# Designing an antibody Fv against a CdiI immunity protein

The target is a CdiI immunity protein domain-containing protein from Methylocaldum: MMSSFPHLDSFIHIYFGQDFDLIADNMEDLVADFARSSSPDDIRALRADIARFFQQADVESAFKQVYENDIDPHAWHHTADSFLRRVDFLLSNNNP

The starting Fv, numbered sequentially along each chain: VH: QVQLQQSGDDLVKPGASVKLSCKASGYTFTSYLMDWIKQRPGQGLEWIGRIYPKNGKTYYNEIFKGKATLTVDISSSTAYIQLSSLSSEDSAVYFCARALSLPSIFDYWGQGTSVTVSS VL: DIQMTQSPASLSASVGETVTITCRTSGDYYLGTAWYQQKQGKSPQLLVYNINNLADGVPSRFSGSGSVTQYTLKISSLQPEDFGNYYCQHFYDRQVTFGGGTKVEIK

Predicted structure:
């Protein structure tokens, strides 16, 4: 089934799925690794997916429904809302 | 400026082991993953595995578990692959390649090392 | 395990023709898809990554398109230096899989 959030899906699965701690155990370094191999267009597309995700009525429930097999944001000391906002902020610092 | 210089070609006997090297220069060795790829004569590319020099963690293609062992020496910026219990199926060119980031996009490759297992 | 099928296995084309090579995968994610060119006796060289991003220094006659499950490499206006082997790549669950390869021969 095609996802409504293809860039967000790939990002979460690859960097926050099982064995996420291969290269780092913090969000800053994981986002930096993604940004290093991503074009400006791919970074903008991920940020656009995040913005569209926030248009849903219940972000917490929607995030759990889509990503529960990859990540529990509470293990990162975040809600789904604060996790996505942190990722978006870090992406803005890596998009010159 | 980024260079991956691999060791010279080897001719080895069946049942022996060989250790190949890949010396990196022109970048921070501990900041990028290093992968190894096998290519038999006239055949395609086959991924062997990867190592992260910063922490020494490895991931292997299942078919190379027990055959290949990946290591690094951070002080010399050198990655190694050891191939054990060699047979004719191990005769191939072995490449090291730098992964740009976690999802293995290989932007720089070594020149390859040819291993020939004589019967 | 990711299943990958690269087609065609070989093709012959004249200089100036447009050719396409296709990779089909059972994978779900675009990160870590790639196309490589390998000339005889040489190391592979990255052409395209993450479906449609052209690597630095690669001529604009090369392009990538498609979806995660079926993506293509297109060579517009084939040049004599483009003959060789081409491989697709997919990344899934920490594993790398290459396509079987396509040999491009100049008529």
């Amino acid at each position: 089934m095609m996802s409504s959030f293809p860039h967000l899906d790939s990002f979460i699965h690859i960097y926050f799925g099982q064995d996420f701690d291969l290269i780092a155990d913090n969000m800053e370094d994981l986002v930096a690794d993604f940004a290093r191999s991503s074009s400006p267009d791919d970074i903008r597309a991920l940020r656009a997916d995040i913005a569209r995700f926030f248009q849903q009525a219940d972000v917490e429930s929607a995030f759990k429904q889509v990503y529960e097999n990859d990540i529990d944001p509470h293990a990162w000391h975040h809600t789904a809302d604060s996790f996505l906002r942190r990722v978006d902020f870090l992406l803005s610092n890596n998009n010159p | 400026q980024v260079q991956l210089q691999q060791s010279g070609d080897d001719l080895v006997k069946p049942g022996a082991s060989v250790k190949l090297s890949c010396k990196a220069s022109g970048y921070t060795f501990t900041s990028y993953l290093m992968d190894w790829i096998k290519q038999r004569p006239g055949q395609g590319l086959e991924w062997i595995g990867r190592i992260y020099p910063k922490n020494g963690k490895t991931y292997y293609n299942e078919i190379f578990k027990g055959k290949a062992t990946l290591t690094v020496d951070i002080s010399s910026s050198t990655a190694y692959i050891q191939l054990s219990s060699l047979s004719s199926e191990d005769s191939a060119v072995y490449f090291c390649a730098r992964a740009l980031s976690l999802p293995s996009i290989f932007d720089y490759w070594g020149q390859g090392t040819s291993v020939t297992v004589s019967s | 395990d990711i299943q990958m099928t690269q087609s065609p296995a070989s093709l012959s084309a004249s200089v100036g023709e447009t050719v396409t090579i296709t990779c089909r995968t059972s994978g779900d994610y675009y990160l870590g898809t790639a196309w490589y060119q390998q000339k005889q006796g040489k190391s592979p060289q990255l052409l395209v990554y993450n479906i449609n991003n052209l690597a630095d220094g690669v001529p604009s006659r090369f392009s990538g398109s498609g979806s995660v499950t079926q993506y293509t490499l297109k060579i517009s206006s084939l040049q004599p230096e483009d003959f060789g082997n081409y491989y697709c790549q997919h990344f899934y669950d920490r594993q790398v899989t290459f396509g079987g390869g396509t040999k491009v021969e100049i008529k």

All structures and mutation effects here are computed predictions, not measurements.

## 1. Light-chain N53R

Problem: Is light-chain N53R predicted to make the incumbent, the best design so far, less sticky toward the target?

Solution: Yes, less sticky, so the starting design stays. In CDR-L2, N53 hydrogen-bonds to target S39 and D42. Arginine forms a salt bridge with D42 but only rests against S39, and light-chain D93 loses its hydrogen bond to target H13. A short polar side chain may fit better here than a long charged one.

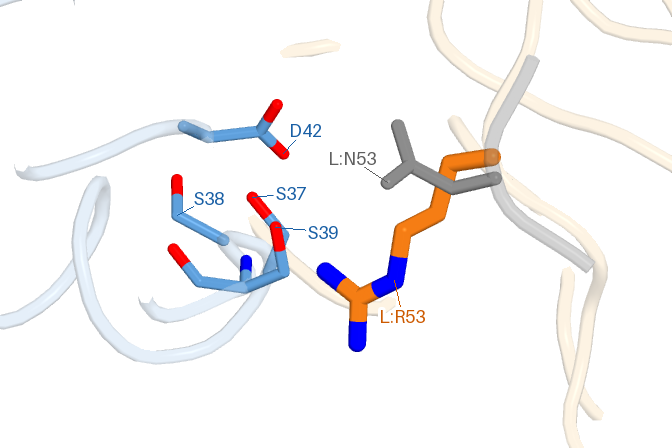
Light-chain N53R near target S39 and D42, with the old side chain gray, the new one orange and target residues blue. Dashes in these pictures mark polar contacts in a single prediction; a bond that most other predictions lack is treated as absent in the text.

## 2. Heavy-chain L100A/L102R

Problem: What is the predicted net effect of heavy-chain L100A/L102R on binding?

Solution: A large loss, and the mutant is dropped. In the incumbent's CDR-H3, L100 lies against target S37, while L102 nestles among target I14, Y15, L22 and I23. Shrinking one leucine and putting a charge in place of the other could undermine this packing, but the mutant has no reliable placement to inspect.

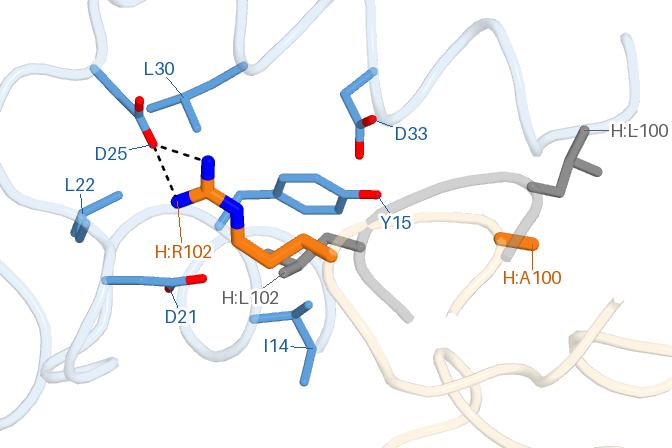
Heavy-chain L100A/L102R with target residues including I14, Y15, L22 and D33.

## 3. Heavy-chain Y52F and light-chain Y29I

Problem: Should I prioritize heavy-chain Y52F with light-chain Y29I?

Solution: No, predicted binding falls sharply. At position 52 in CDR-H2, phenylalanine keeps tyrosine's contact with target I23 but loses L22. In CDR-L1, Y29 covers target D9, S10 and H13, whereas isoleucine finds no lasting partner. Losing that ring may matter, though neither mutation can be blamed alone.

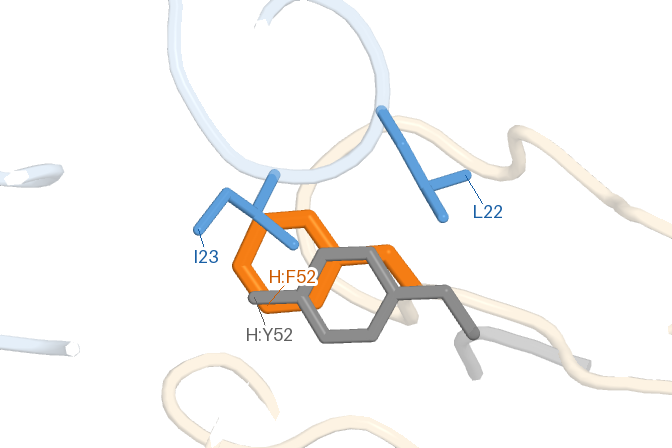
Heavy-chain Y52F beside target L22 and I23.

## 4. Light-chain R94K

Problem: Does light-chain R94K make the binder less sticky in the model?

Solution: No, it is about equally sticky, and the incumbent stays. Lysine preserves this CDR-L3 arginine's hydrogen bonds to the backbone of target I14 and Q18 and also touches D19, although heavy-chain Y52 and Y59 lose some packing. Either long, positive donor seems to suit these backbone oxygens.

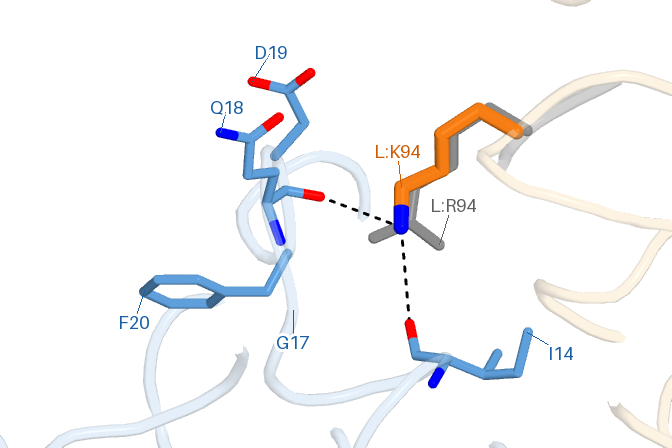
Light-chain R94K near target I14, Q18 and D19.

## 5. Heavy-chain S101N and light-chain Y30S

Problem: How does combining heavy-chain S101N with light-chain Y30S change expected binding?

Solution: It causes a large net loss, so neither is kept. S101 in CDR-H3 touches target D33 and hydrogen-bonds to S37, while Y30 in CDR-L1 lies against target H7 and S10. The model cannot place the mutant with confidence, so crowding at 101 and lost aromatic surface at 30 are only possible explanations.

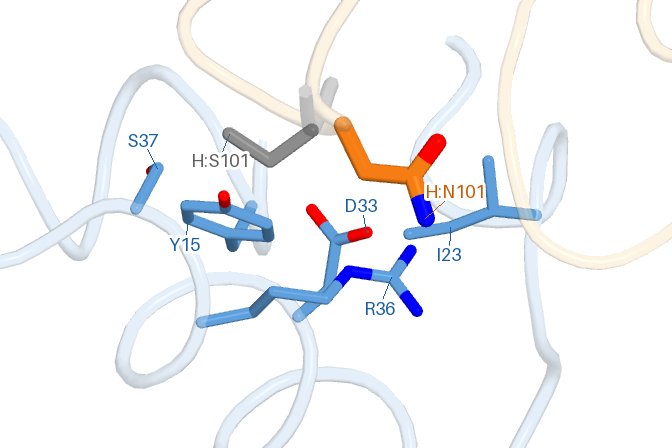
Heavy-chain S101N, laid onto the incumbent's pose, near target D33 and S37.

## 6. Heavy-chain Y52F/L102R

Problem: Is heavy-chain Y52F/L102R worth prioritizing?

Solution: No, binding is predicted to fall. F52 touches target L22 and I23 just as tyrosine does. R102 hydrogen-bonds to the backbone of target I14, Q18 and D19, but gives up leucine's packing on I14 and L22. Those bonds may not repay the cost of bringing a charge into a greasy patch, though the two mutations are not separated.

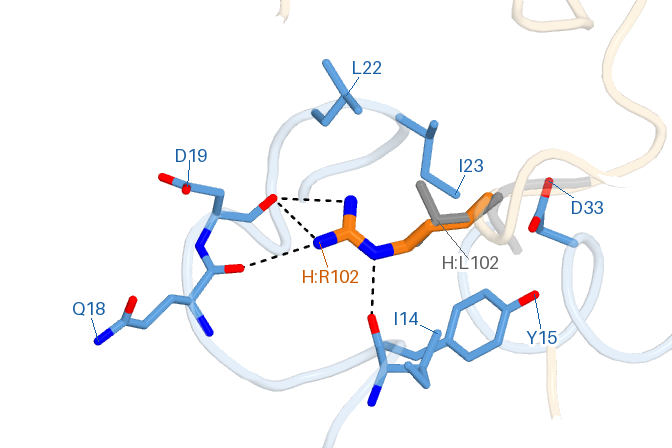
Heavy-chain L102R among target I14, Y15, Q18, D19 and I23.

## 7. Heavy-chain S31W/Y52L

Problem: Would heavy-chain S31W/Y52L be expected to reduce stickiness?

Solution: Yes, greatly, and the incumbent stands. S31 in CDR-H1 bonds to target R36 through its backbone, which a bulky tryptophan might displace. Leucine at 52 removes the flat ring lying on target L22 and I23. With no dependable structure for the mutant, the cause remains uncertain.

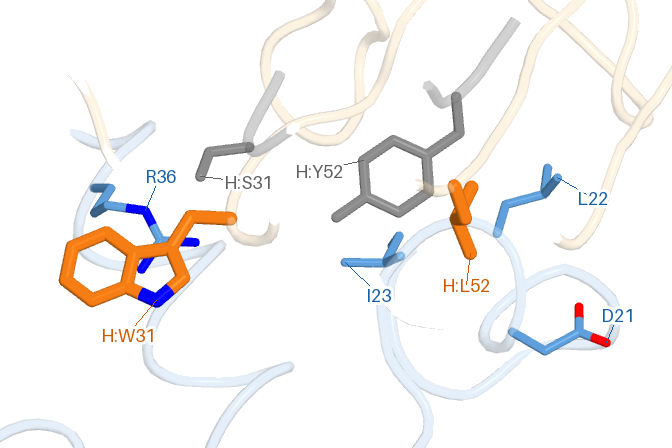
Heavy-chain S31W/Y52L with target L22, I23 and R36.

## 8. Light-chain Y29H

Problem: What net effect is computed for light-chain Y29H?

Solution: Essentially none, so tyrosine stays. Histidine keeps the contacts with target S10 and H13 and trades D9 for I14, while heavy-chain Y52 and Y59 lose some packing. A smaller, more polar ring appears sufficient here.

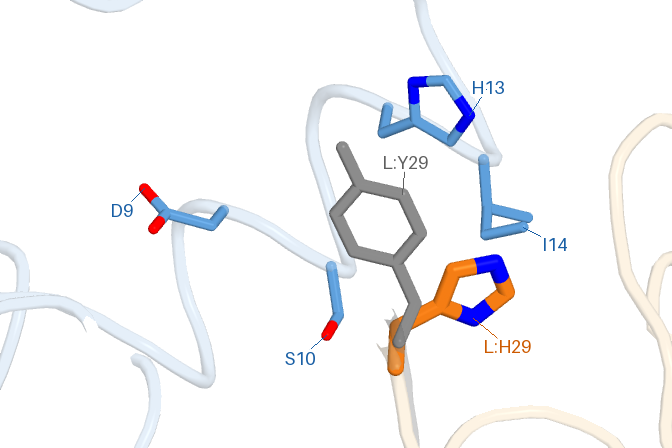
Light-chain Y29H beside target D9, S10, H13 and I14.

## 9. Heavy-chain S101N

Problem: Should heavy-chain S101N on its own be a priority?

Solution: No, modelled binding falls. Asparagine retains the hydrogen bond to target S37 and leans against that residue, but loses serine's contact with D33. The space along this target helix probably favors the smaller side chain.

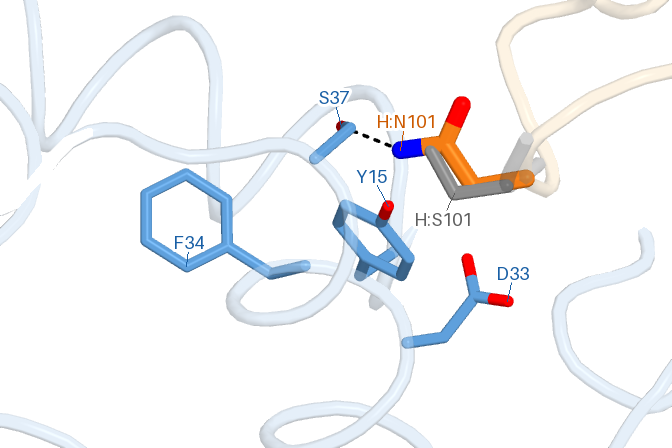
Heavy-chain S101N near target D33 and S37.

## 10. Light-chain Y29F

Problem: With light-chain Y29F, is the binder predicted to become less sticky?

Solution: No, it is about as sticky, and the incumbent is unchanged. Phenylalanine touches the same target residues as tyrosine: D9, S10 and H13. Together with the histidine mutant, this suggests that the ring is useful and its hydroxyl dispensable.

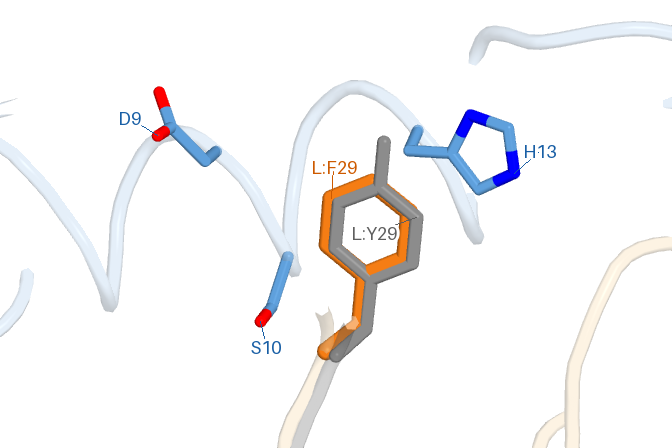
Light-chain Y29F beside target D9, S10 and H13.

## 11. Heavy-chain Y59E and light-chain L31F

Problem: What happens to predicted binding with heavy-chain Y59E and light-chain L31F together?

Solution: There is a net gain, and this mutant becomes the incumbent. In CDR-L1, F31 keeps leucine's contacts with target S10, I14 and F34 and extends to H7 and D42. Light-chain N50 also gains a hydrogen bond to D42. In CDR-H2, Y59 rests on target D19 and L22, whereas glutamate only grazes L22. Fuller packing by the new phenylalanine is a plausible explanation, but neither mutation is tested alone.

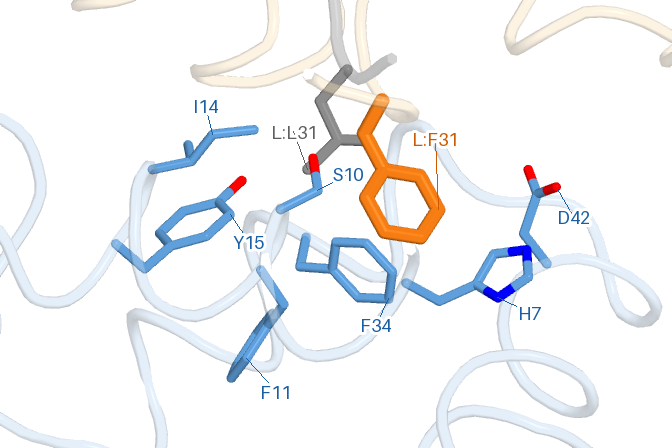
Light-chain L31F among target H7, S10, I14, F34 and D42.

## 12. Heavy-chain P103L

Problem: Should I prioritize adding heavy-chain P103L?

Solution: Yes, predicted binding rises, and the mutation joins the incumbent. This CDR-H3 proline touches target I14 and Y15. Leucine keeps both and reaches F34, while light-chain F31 picks up target F11. The longer nonpolar side chain seems to fill the hydrophobic surface between the target's helices more completely.

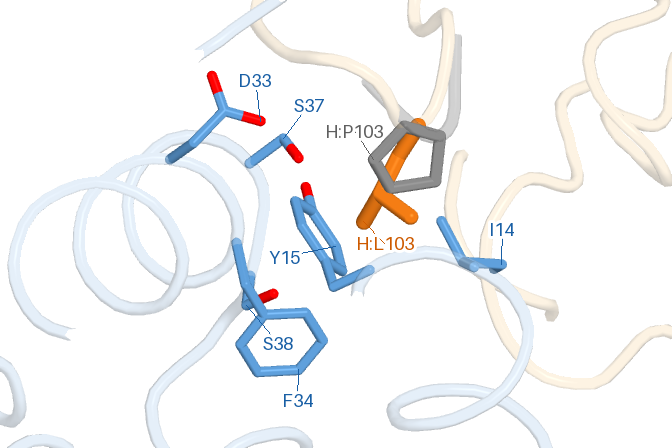
Heavy-chain P103L near target I14, Y15 and F34.

## 13. Light-chain R94M

Problem: Does light-chain R94M lower the binder's modelled stickiness?

Solution: Yes, by a wide margin, so arginine stays. Methionine keeps the packing and main-chain hydrogen bond with target Q18 and adds F20. However, heavy-chain L103 loses target Y15 and F34, and heavy-chain L33 loses L22. Since lysine is tolerated in the starting design, positive charge near this acidic loop may help seat the binder.

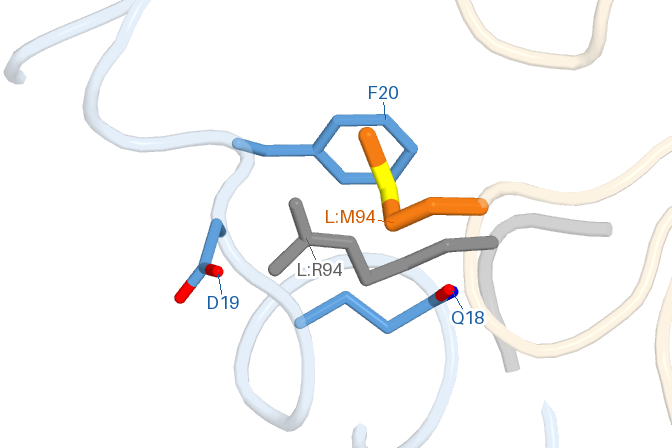
Light-chain R94M beside target Q18, D19 and F20.

## 14. Heavy-chain Y32F

Problem: What is the expected net effect of heavy-chain Y32F?

Solution: No clear change, and the incumbent keeps tyrosine. Both rings lie against target R36 from CDR-H1. An aromatic face is a good partner for arginine, and the hydroxyl apparently adds little.

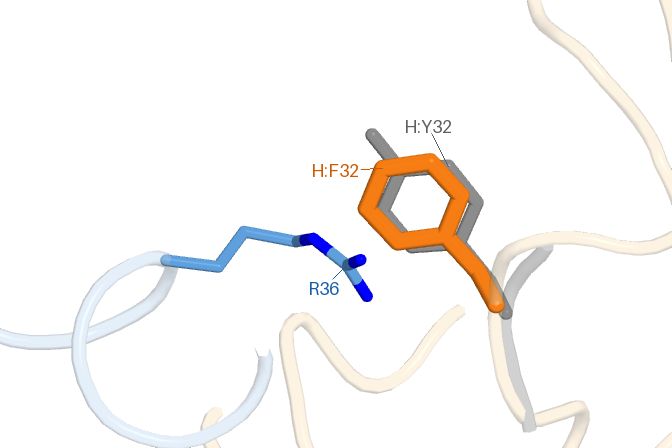
Heavy-chain Y32F beside target R36.

## 15. Heavy-chain R50N

Problem: Does heavy-chain R50N deserve priority?

Solution: No, computed binding drops steeply. R50 in CDR-H2 only brushes target L22, and asparagine makes no consistent contact. Despite some new contacts elsewhere, heavy-chain L33 loses target L22 and I23, and heavy-chain Y52 loses L22. Arginine's direct contact hardly explains so large an effect, so it may instead support these neighbors.

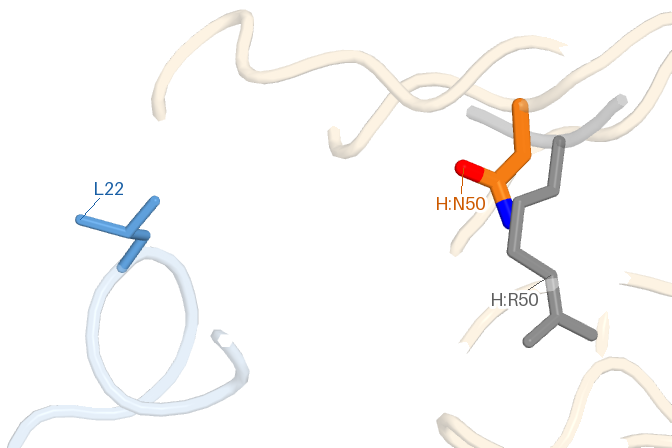
Heavy-chain R50N near target L22.

## 16. Heavy-chain S101N in the updated incumbent

Problem: Is heavy-chain S101N predicted to make the updated incumbent less sticky?

Solution: Yes, much less, and serine stays. Asparagine again holds target S37 but loses D33. Heavy-chain L100 gains contacts with target R36, yet heavy-chain L102 loses I14 and heavy-chain K57 loses its salt bridge to D21. The extra bulk may nudge CDR-H3 out of position.

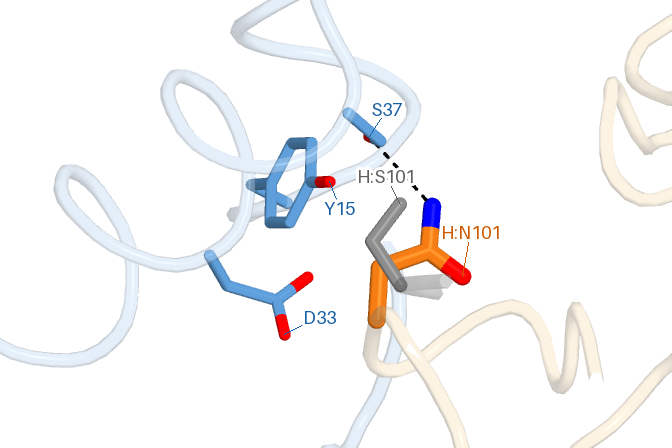
Heavy-chain S101N with target Y15, D33 and S37.

## 17. Light-chain N50K

Problem: What net change in binding does the model give for light-chain N50K?

Solution: A large loss, so the mutation is discarded. In CDR-L2, N50 hydrogen-bonds to target D42 and the backbone of S37. Lysine keeps the S37 bond but engages S38 instead of D42, and the binder shifts. Heavy-chain K54 gains a salt bridge to target D29, while heavy-chain K57 loses its own to D21. Lysine is probably too long for this site, despite the nearby negative charge.

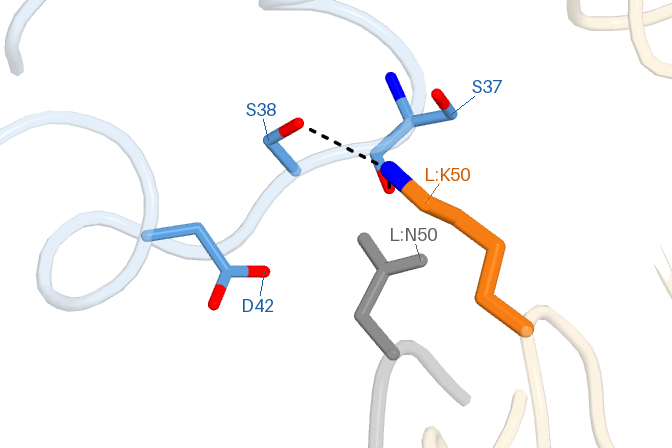
Light-chain N50K near target S37, S38 and D42.

## What this target wants from a binder

The best design carries heavy-chain Y59E/P103L and light-chain L31F. It is predicted to bind far better than the starting design, with moderate confidence in the modelled interface.

Its sequence: VH: QVQLQQSGDDLVKPGASVKLSCKASGYTFTSYLMDWIKQRPGQGLEWIGRIYPKNGKTEYNEIFKGKATLTVDISSSTAYIQLSSLSSEDSAVYFCARALSLLSIFDYWGQGTSVTVSS VL: DIQMTQSPASLSASVGETVTITCRTSGDYYFGTAWYQQKQGKSPQLLVYNINNLADGVPSRFSGSGSVTQYTLKISSLQPEDFGNYYCQHFYDRQVTFGGGTKVEIK

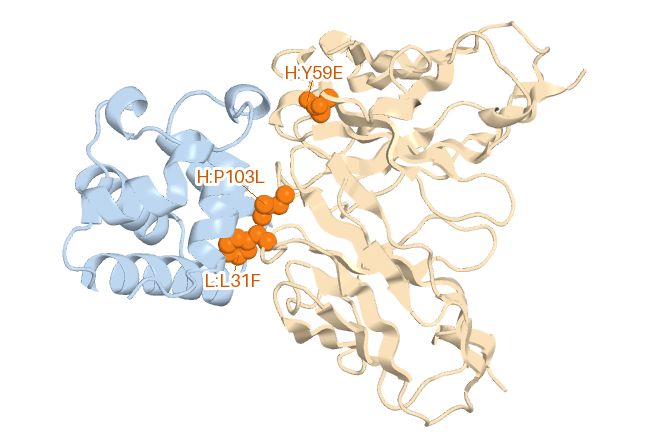
The final complex, with the target pale blue, the binder pale orange and side chains that differ from the start as orange spheres.

The predictions favor a well-filled hydrophobic center. Heavy-chain L102 and L103 and light-chain F31 together cover target F11, I14, Y15, I23 and F34, while heavy-chain L33 and Y52 cover L22 and I23. An aromatic ring at heavy-chain 32 suits target R36, with or without a hydroxyl.

Around that center, they favor compact hydrogen-bonding side chains: serine at heavy-chain 101 for target S37, and asparagines at light-chain 50 and 53 for the S37 to D42 stretch. Positive residues suit light-chain 94, beside target Q18, and heavy-chain 57, which pairs with D21. Heavy-chain R50 is worth keeping despite its minimal contact.

The predictions argue against enlarging heavy-chain 101, removing the charge at light-chain 94, or placing long basic side chains at light-chain 50 or 53 simply because target D42 is close. Arginine at heavy-chain 102 and non-aromatic residues at heavy-chain 52 or light-chain 29 and 30 also look unfavorable, though that evidence comes only from double mutants.